# Antibody Fv designs against an archaeal TRAM domain protein

The target was a TRAM domain-containing protein from Archaea, possibly a single domain of a longer chain.

Target sequence: MKVSDYYDIPIYSDKGYYVGKVRDVVLDLEEGKVLGLGFGEKEGKITTVPYENVMAIGDIILVQSRRASD

Starting Fv: VH: QVQLPESGPRLVKPSETLSLTCSVSGESINKPPTINTWIRQHPGKGLEWIGNIYFFGITKYSPSLKTRLTISIDTSKNQFYLRLNSATAADTAVYYCARNTTPYDPKKEKQGVTEVWGQGTTVTVSS VL: DIVMTQSPLSLPVTPGEPASISCRSSQSLDDNYINLPLDWYLQKPGQSPQLLIYLDSKRFSGVPDRFSGSGSGTYFTLKISRVEAEDVGVYYCMQVLNGTFTFGQGTKVEIK

This is the structural model for those sequences.
């Protein structure tokens, strides 16, 4: 899967509510891992879903309702 | 018009498996982003969430029931299922299935949550 | 484990009066990527539950505007501006935290 394949996929919570669309993919280039999916901005900072909170990826992305860093 | 009849044995003996079927009519069960849910209500008590199965077949279970609980889906029959092993009298309740659907198009979000419940089926666990 | 505590548990009302039901969570429901995932349900006598309010304040299809929700953090309120006889039943709040769904214990609203 290319990084560009993530863009504009709608993100839904595990309660079924719309979160946003993927606008950015956050990478760790040293380890070659996806860290998160960006779906918006607040005050110049990218609003992200941590990748460990992604439950499934397909026609939509399903995410857990709480950040994994809790 | 979507309907969610629950079916299965209404009397279950202690230590046996409680098994229920939710039959989905009026729409395809394989419809993202749809959530298929089991909820129960003990006599004279409030609602208790049991668990979900999502359109990818991913499940989430109530922590108190997780060790005994299996929720599954059969898209060819348009049904999803509840199995609760090692039943006890504490499992006596009305069991509901429910479906929650958000439109695939985000522009319709403010209109777009749909939620349908079955009529409920009473299961008694008794010798 | 998260606990949802409703108050009051029983609420006798006179038609035409306002009513208010609170729901308190044992942990904050604030979320970085979901707007307040707190819902309200009504179970009318002899019926299955029905959704009233989702995402704290959004009315479900067909719900009259006399119902409103508000709140943040750990404290949430459902208000009925003028109670009607058809509003009787048990009201539940419900939340999702860490993939776990939790209902409050319910508030029984009845005509006195």
């Amino acid at each position: 899967m290319k990084v560009s394949d993530y863009y504009d996929i709608p993100i839904y919570s595990d309660k079924g509510y719309y979160v946003g669309k993927v606008r950015d993919v956050v990478l760790d280039l040293e380890e070659g891992k996806v860290l998160g999916l960006g779906f918006g901005e607040k005050e110049g900072k990218i609003t992200t879903v941590p990748y460990e909170n992604v439950m499934a990826i397909g026609d939509i992305i399903l995410v857990q309702s709480r950040r994994a860093s809790d | 018009q979507v309907q969610l009849p629950e079916s299965g044995p209404r009397l279950v003996k202690p230590s046996e498996t409680l098994s229920l079927t939710c039959s989905v009519s009026g729409e395809s069960i394989n419809k993202p982003p749809t959530i298929n849910t089991w909820i129960r209500q003990h006599p004279g008590k409030g609602l208790e969430w049991i668990g979900n199965i999502y359109f990818f077949g991913i499940t989430k279970y109530s922590p108190s029931l997780k060790t005994r609980l299996t929720i599954s889906i059969d898209t060819s029959k348009n049904q999803f299922y509840l199995r609760l092993n090692s039943a006890t009298a504490a499992d006596t309740a009305v069991y509901y299935c429910a479906r929650n659907t958000t439109p695939y198009d985000p522009k319709k979000e403010k209109q777009g949550v749909t939620e349908v419940w079955g009529q409920g089926t009473t299961v008694t666990v008794s010798s | 484990d998260i606990v949802m505590t409703q108050s009051p548990l029983s609420l006798p009302v006179t038609p035409g009066e306002p009513a208010s039901i609170s729901c308190r969570s044992s942990q904050s429901l604030d979320d970085n990527y979901i707007n307040l995932p707190l819902d309200w349900y009504l179970q009318k006598p002899g019926q299955s539950p029905q959704l009233l309010i989702y995402l704290d304040s959004k009315r479900f299809s067909g719900v009259p505007d006399r119902f409103s929700g508000s709140g943040s953090g750990t404290y949430f309120t459902l208000k009925i501006s003028r109670v009607e006889a058809e509003d009787v039943g048990v009201y539940y709040c419900m939340q999702v935290l860490n993939g776990t769904f939790t209902f409050g214990q319910g508030t029984k609203v009845e005509i006195k």

The site comprised the D14–Y18 loop, neighboring strands bearing Y12, M55, I60 and L62, and the Q64–A68 stretch near the C-terminus. Antibody residues are marked VH or VL and numbered sequentially along each chain; unmarked residues belong to the target.

All structures and binding effects here are computational estimates that would have to be confirmed by experiment. Each design was built on, and compared with, the best one so far, called the template.

## 1. VH P33I, VH N52R and VL Q27I

VH P33 rested on Y12, VH N52 grazed D14, and VL Q27 had no stable contact. With these mutations included, the Fv was predicted to underperform the template.

VH I33 reached Y12 and I60, VH R52 formed a salt bridge with D14, and VL I27 brushed R66. VH F56 lost I57 and G58, but the contacts did not clearly explain the decline.

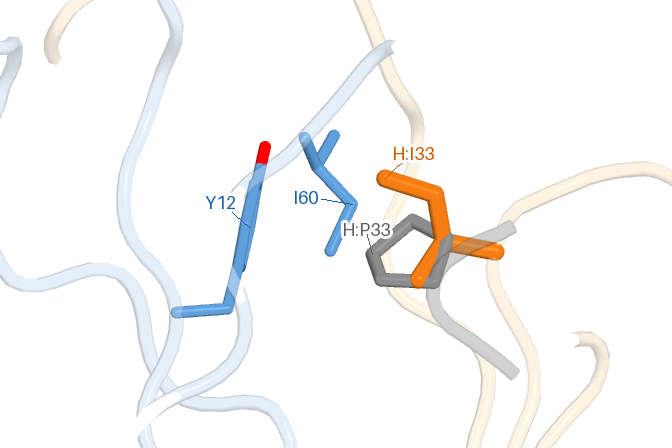
VH P33I near Y12 and I60, with the old side chain gray, the new one orange and target residues blue. Here and below, any dashes link polar atoms that lie close in one sampled model; the description keeps to bonds found in a majority of the models.

## 2. VH P33I and VH I35Y

In CDR-H1, VH P33 lay against Y12 and VH I35 against K15 and G16. The pair was likely a wash for binding, and the template stayed.

VH I33 again added I60, while VH Y35 kept only K15. VH Q111 gained Y17 and Y18, and VH F56 lost I57, so gains and losses may have canceled.

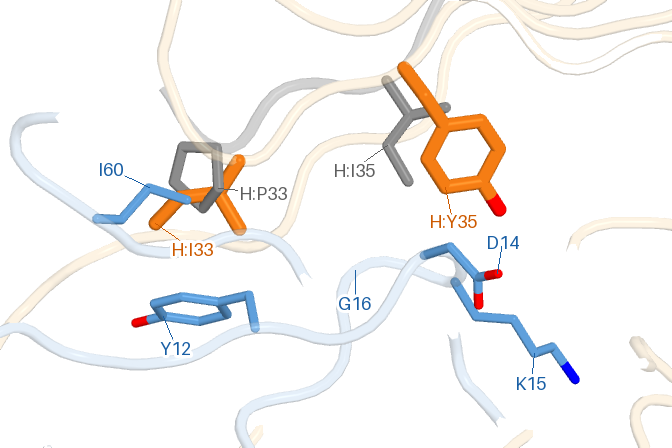
VH I35Y and VH P33I with Y12, D14, K15, G16 and I60.

## 3. VL V96K and VL N98L

In CDR-L3, VL V96 packed against K15, and VL N98 skimmed Q64, S65 and R66. The computed verdict on binding was unfavorable.

The complex could not be modelled reliably. A lysine beside K15 could repel it, and leucine lacks asparagine's polar amide, but neither mutation was tested alone.

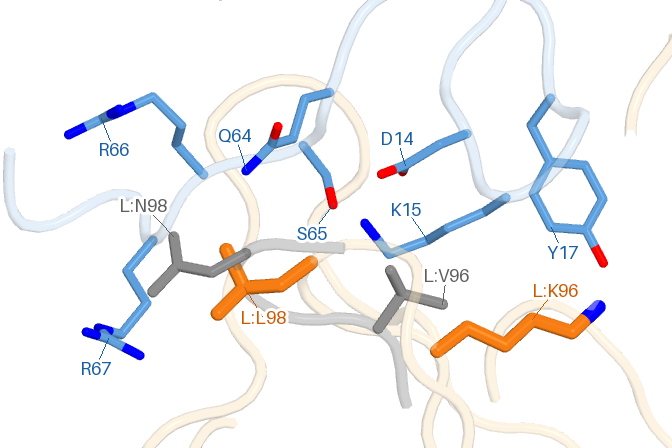
VL N98L and VL V96K with D14, K15, Y17 and Q64–R67.

## 4. VH D105Y and VL G99V

VH D105 had no lasting contact, and VL G99 lay just within reach of D14, Q64 and S65. This variant brought no predicted gain or loss and was not adopted.

VH Y105 grazed Y12, VL V99 met A68, and VL F101 picked up D14. These modest additions apparently counted for little.

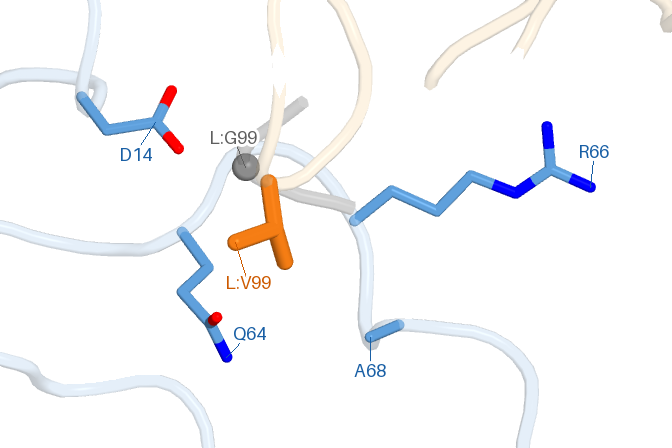
VL G99V with D14, Q64, R66 and A68.

## 5. VH N52R and VH I58W

In CDR-H2, VH N52 was in marginal contact with D14, and VH I58 covered M55 and A56. The modelled outcome was a loss of binding.

No dependable pose emerged. Both replacements were larger and may have crowded the interface. VH N52R had now appeared in two weaker predictions, though never alone.

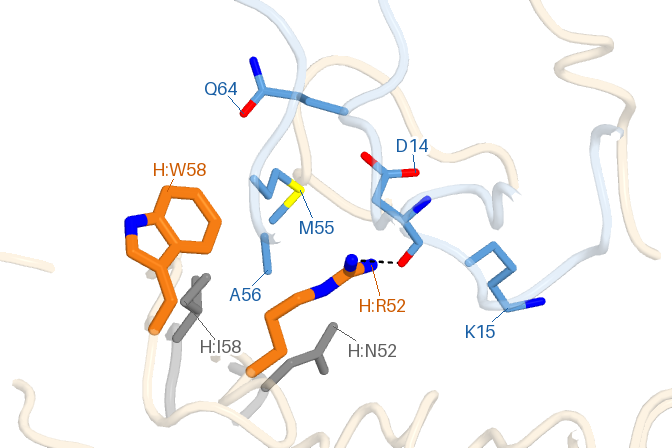
VH I58W and VH N52R with D14, K15, M55, A56 and Q64.

## 6. VH Y54H, VL L55Y and VL L97Y

VH Y54 hydrogen-bonded to the D14 backbone and packed against D14, M55 and L62. VL L55 touched Y17, and VL L97 touched R66. By the model's reckoning, this variant was a weaker binder than the template.

Both new tyrosines kept their partners, but VH H54 held only L62. The shorter histidine probably could not span the patch, a loss that new contacts elsewhere did not offset.

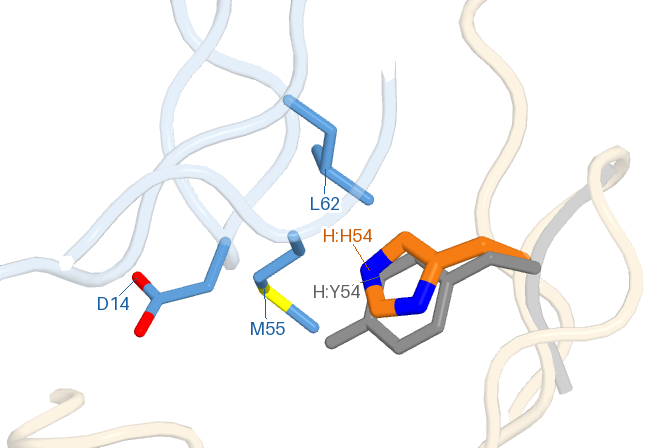
VH Y54H with D14, M55 and L62.

## 7. VH P33D, VH T102P and VL L97I

VH P33 and VH T102 both sat on Y12, with the threonine also bonding to the G16 backbone. VL L97 leaned on R66. Carrying these mutations, the Fv was expected to bind less well than the template.

Its placement was uncertain. Proline lacks threonine's hydroxyl and aspartate is a poor partner for an aromatic face, so either could have contributed.

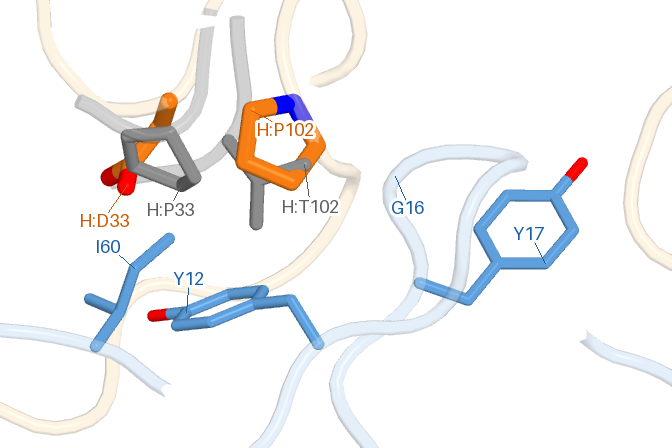
VH T102P and VH P33D with Y12, G16, Y17 and I60.

## 8. VH P33D, VH Y54L and VH N100L

VH P33 contacted Y12, VH Y54 bridged D14, M55 and L62, and VH N100 brushed K15 and G16. The combination was likely a major setback for binding.

The prediction gave no trustworthy pose. Two side chains capable of hydrogen bonding beside the D14–G16 turn had become leucines, while a charge replaced a nonpolar contact. These effects may have compounded.

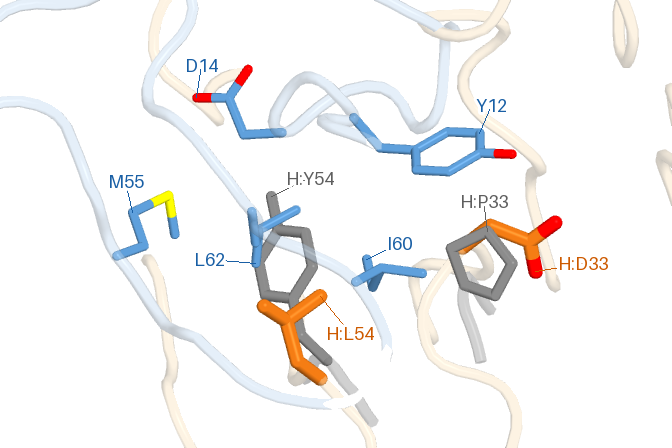
VH Y54L and VH P33D, overlaid on the template's pose, with Y12, D14, M55, I60 and L62.

## 9. VH F56N and VH N100H

VH F56 lay across A56, I57 and G58, while VH N100 only skimmed K15 and G16. For this pair the predicted binding verdict was favorable, and it became the template.

VH H100 hydrogen-bonded to both the backbone and side chain of K15 and packed against G16 and Y17. VH N56 merely grazed A56, and the VL N98 backbone gained a bond to S65. Histidine, a ring that can both pack and hydrogen-bond, was the likelier contributor, although it was not isolated.

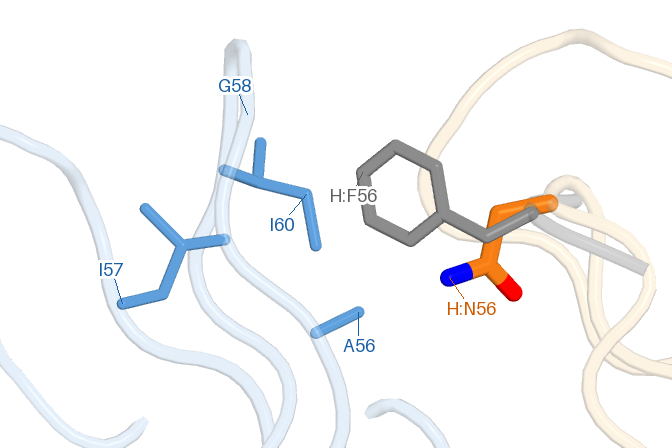
VH F56N with A56, I57, G58 and I60.

## 10. VH V113M and VL D39I

Both VH V113 and VL D39 packed against Y17. The aspartate also hydrogen-bonded to Y17 and formed a salt bridge with K15. This variant was a clear one to drop, with far weaker predicted binding.

VH M113 kept Y17, and VL I39 touched K15 and Y17 without either polar bond. VH T102 lost Y12 and VH Y104 lost P10. Enclosing K15 without its countercharge was probably the main cost.

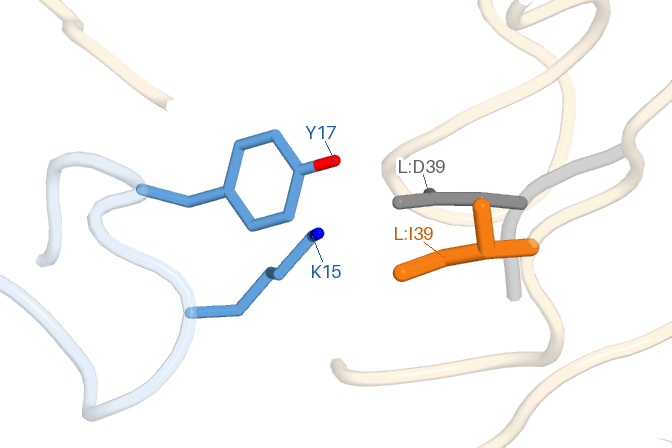
VL D39I with K15 and Y17.

## 11. VH Y54R, VL Y33N and VL F101K

VH Y54 spanned D14, M55 and L62, and VL F101 flanked K15. VL Y33 nestled among V49, P50, N53 and S65, bonding to N53 and the Q64 backbone. The computed outcome was a large loss of binding.

No convincing complex was found. Three aromatic contacts had been replaced at once and another positive charge placed near K15, so no single cause could be assigned.

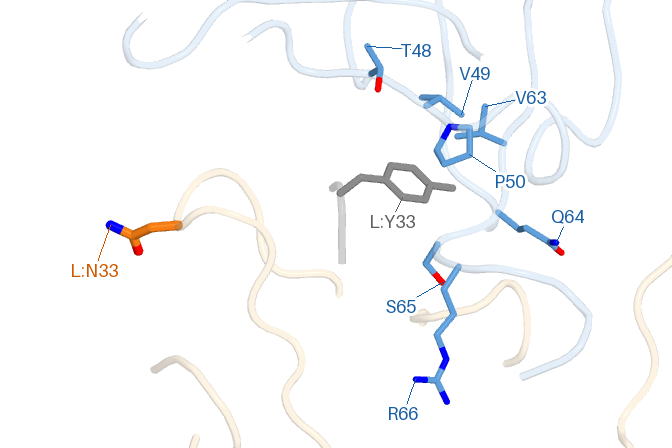
VL Y33N, overlaid on the template's pose, with T48–P50 and V63–R66.

## 12. VH Y54K and VH Y104S

VH Y54 held the D14 backbone and covered M55 and L62, while VH Y104 lay on P10, Y12 and I60. The model judged this variant a weaker binder than the template.

VH K54 touched D14 and L62 but made no salt bridge, and it lost M55 and the backbone bond. VH S104 scarcely reached its three partners. Both positions probably suffered from losing a broad ring.

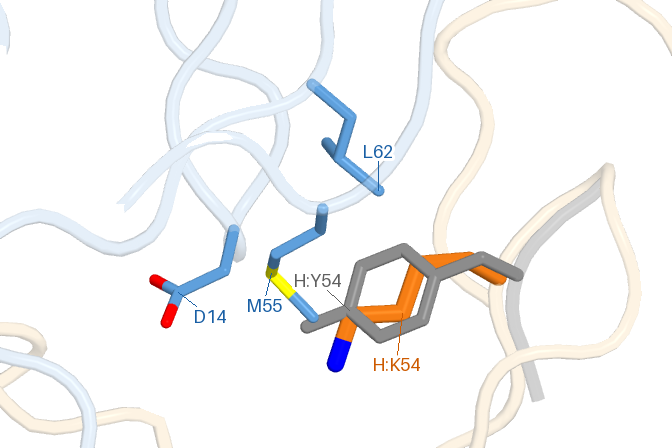
VH Y54K with D14, M55 and L62.

## 13. VH F55Y, VH P106E and VL G99S

VH F55 packed against I60, VH P106 had no persistent contact, and the VL G99 backbone bonded to D14. With these mutations, the Fv was predicted to outbind the template, and all three were carried forward.

VH Y55 kept I60, and VH E106 grazed Y18. VL S99 retained the backbone bond and added a side-chain bond to D14. That hydroxyl, which valine had lacked in design 4, was the most plausible source of the gain.

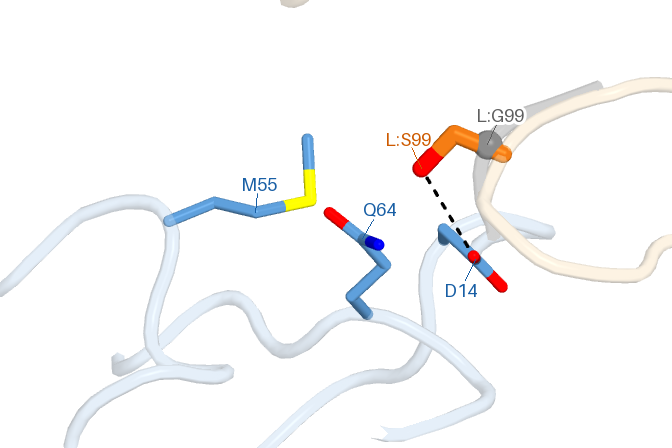
VL G99S with D14, M55 and Q64.

## 14. VH Y54L, VH H100L and VL L55F

VH Y54 and VH H100 bonded to the backbones of D14 and K15, respectively, and the histidine also engaged the K15 side chain, G16 and Y17. VL L55 touched Y17. The set was likely a severe setback for binding.

VL F55 kept Y17, but VH L54 retained only L62 and VH L100 only nonpolar contact with K15. As in design 8, this leucine pair could not hydrogen-bond to the loop, which probably explained the decline.

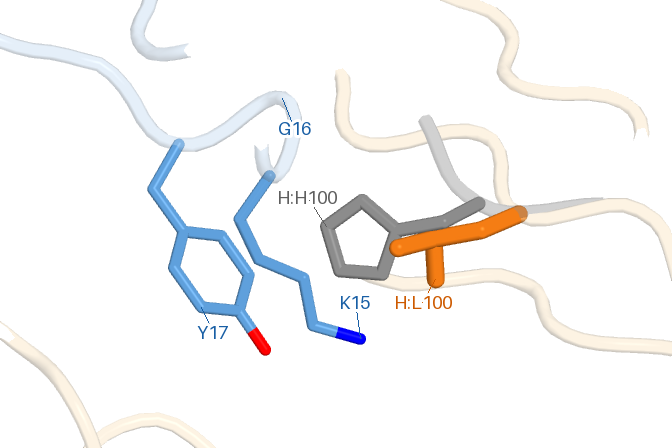
VH H100L with K15, G16 and Y17.

## 15. VL Y33D and VL N98G

VL Y33 packed against V49, P50, N53 and R66 and bonded to N53 and the Q64 backbone. The VL N98 backbone bonded to S65. Here the modelled binding verdict was strongly unfavorable.

VL D33 touched only T47, and VL G98 just brushed D14 and R66. VL I34 lost S65, VL P37 lost Y17, and VL S99 lost its backbone bond to D14. A short, charged side chain apparently could not fill the tyrosine's place, and the light-chain loops seemed to shift.

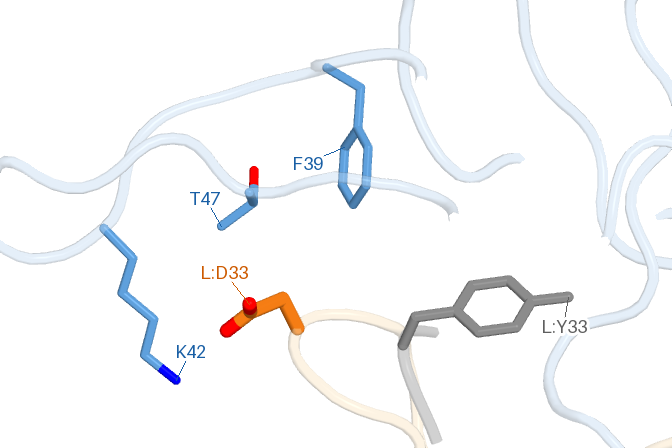
VL Y33D, with the template overlaid on the new pose, near F39, K42 and T47.

## 16. VH E106S, VL N32F and VL Y54H

VH E106 grazed Y18, VL N32 grazed S65 and R66, and the framework residue VL Y54 rested on Y17. With binding predicted to be worse, this variant was dropped.

VH S106 and VL F32 had no stable contacts, while VL H54 kept Y17. These small changes did not clearly account for the result.

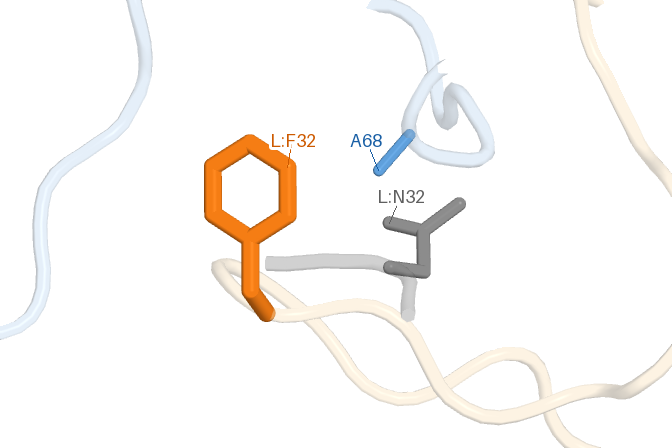
VL N32F, with the template overlaid on the new pose, near A68.

## 17. VH P32K and VL N35P

VH P32 lightly touched I60, and VL N35 had no regular partner. The predicted outcome was a gain in binding, and the design became the template.

VH K32 formed a salt bridge with D59 and packed against I60, a dual role suited to lysine's charged tip and long aliphatic stem. VL P35 brushed V19 and may have stiffened CDR-L1. Together these apparently outweighed the loss of the bond from VH H100 to the K15 side chain.

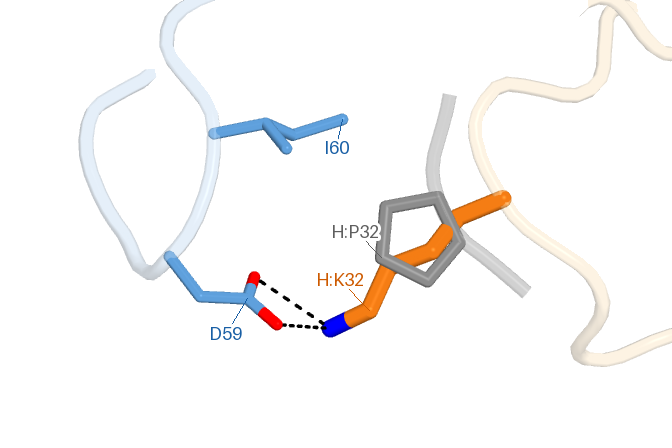
VH P32K with D59 and I60.

## 18. VH K60D, VL D30S and VL L55Y

VH K60 lay along M55 and hydrogen-bonded to Q64. VL D30 grazed K42, and VL L55 contacted Y17. By the model's estimate, this variant bound more weakly than the template.

VH D60 lost Q64 and hardly reached M55, probably because aspartate was too short. VL S30 lost K42, while VL Y55 kept Y17. Elsewhere, VH Y104 lost a backbone bond to Y12 and VL Y33 lost R66.

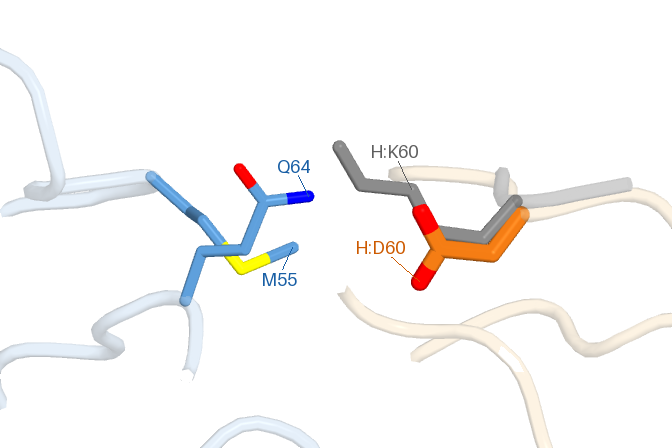
VH K60D with M55 and Q64.

## The final design and what the target wants

Design 17 was the best overall, with a confidently modelled interface and far better predicted binding than the start. It carried VH P32K, F55Y, F56N, N100H and P106E, plus VL N35P and G99S.

Final Fv: VH: QVQLPESGPRLVKPSETLSLTCSVSGESINKKPTINTWIRQHPGKGLEWIGNIYYNGITKYSPSLKTRLTISIDTSKNQFYLRLNSATAADTAVYYCARHTTPYDEKKEKQGVTEVWGQGTTVTVSS VL: DIVMTQSPLSLPVTPGEPASISCRSSQSLDDNYIPLPLDWYLQKPGQSPQLLIYLDSKRFSGVPDRFSGSGSGTYFTLKISRVEAEDVGVYYCMQVLNSTFTFGQGTKVEIK

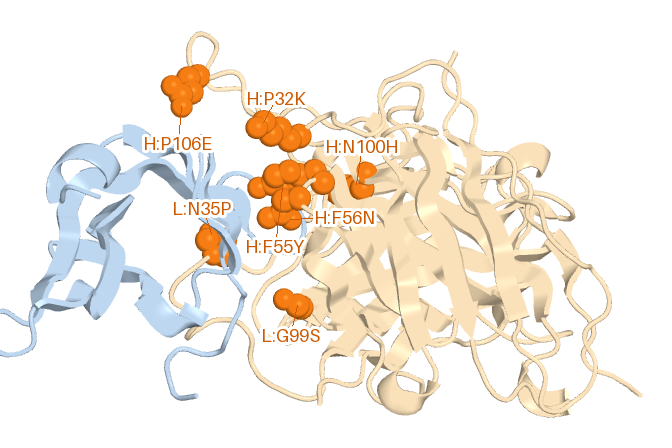
The final complex, with the target pale blue, the Fv pale orange and side chains that differ from the start as orange spheres.

Because mutations always came in groups, the preferences at individual positions are inferences. Above all, the predictions favored polar partners for the D14–Y17 loop: aspartate at VL 39 for K15 and Y17, histidine at VH 100 for the K15 backbone, threonine at VH 102 for the G16 backbone, and serine at VL 99 for D14. Nonpolar side chains at VH 35 and VL 94, 96 and 101 surrounded K15.

Around that loop, the predictions favored tyrosines that both pack and hydrogen-bond: VH 54 across D14, M55 and L62, VL 33 against V49, P50 and N53, and VH 104 on Y12. Lysines suited VH 32, reaching D59 and I60, and VH 60, reaching M55 and Q64. The phenylalanine at VH 56 appeared dispensable.

The predictions argued against replacing those tyrosines, removing the countercharge to K15, or putting lysine beside it. Designs with leucine at VH 100, arginine at VH 52, aspartate at VH 33 or an aromatic residue at VL 55 also consistently fared worse. Extra nonpolar contact brought no predicted gain by itself, whereas each improvement included a new hydrogen bond or salt bridge with the main anchors left in place.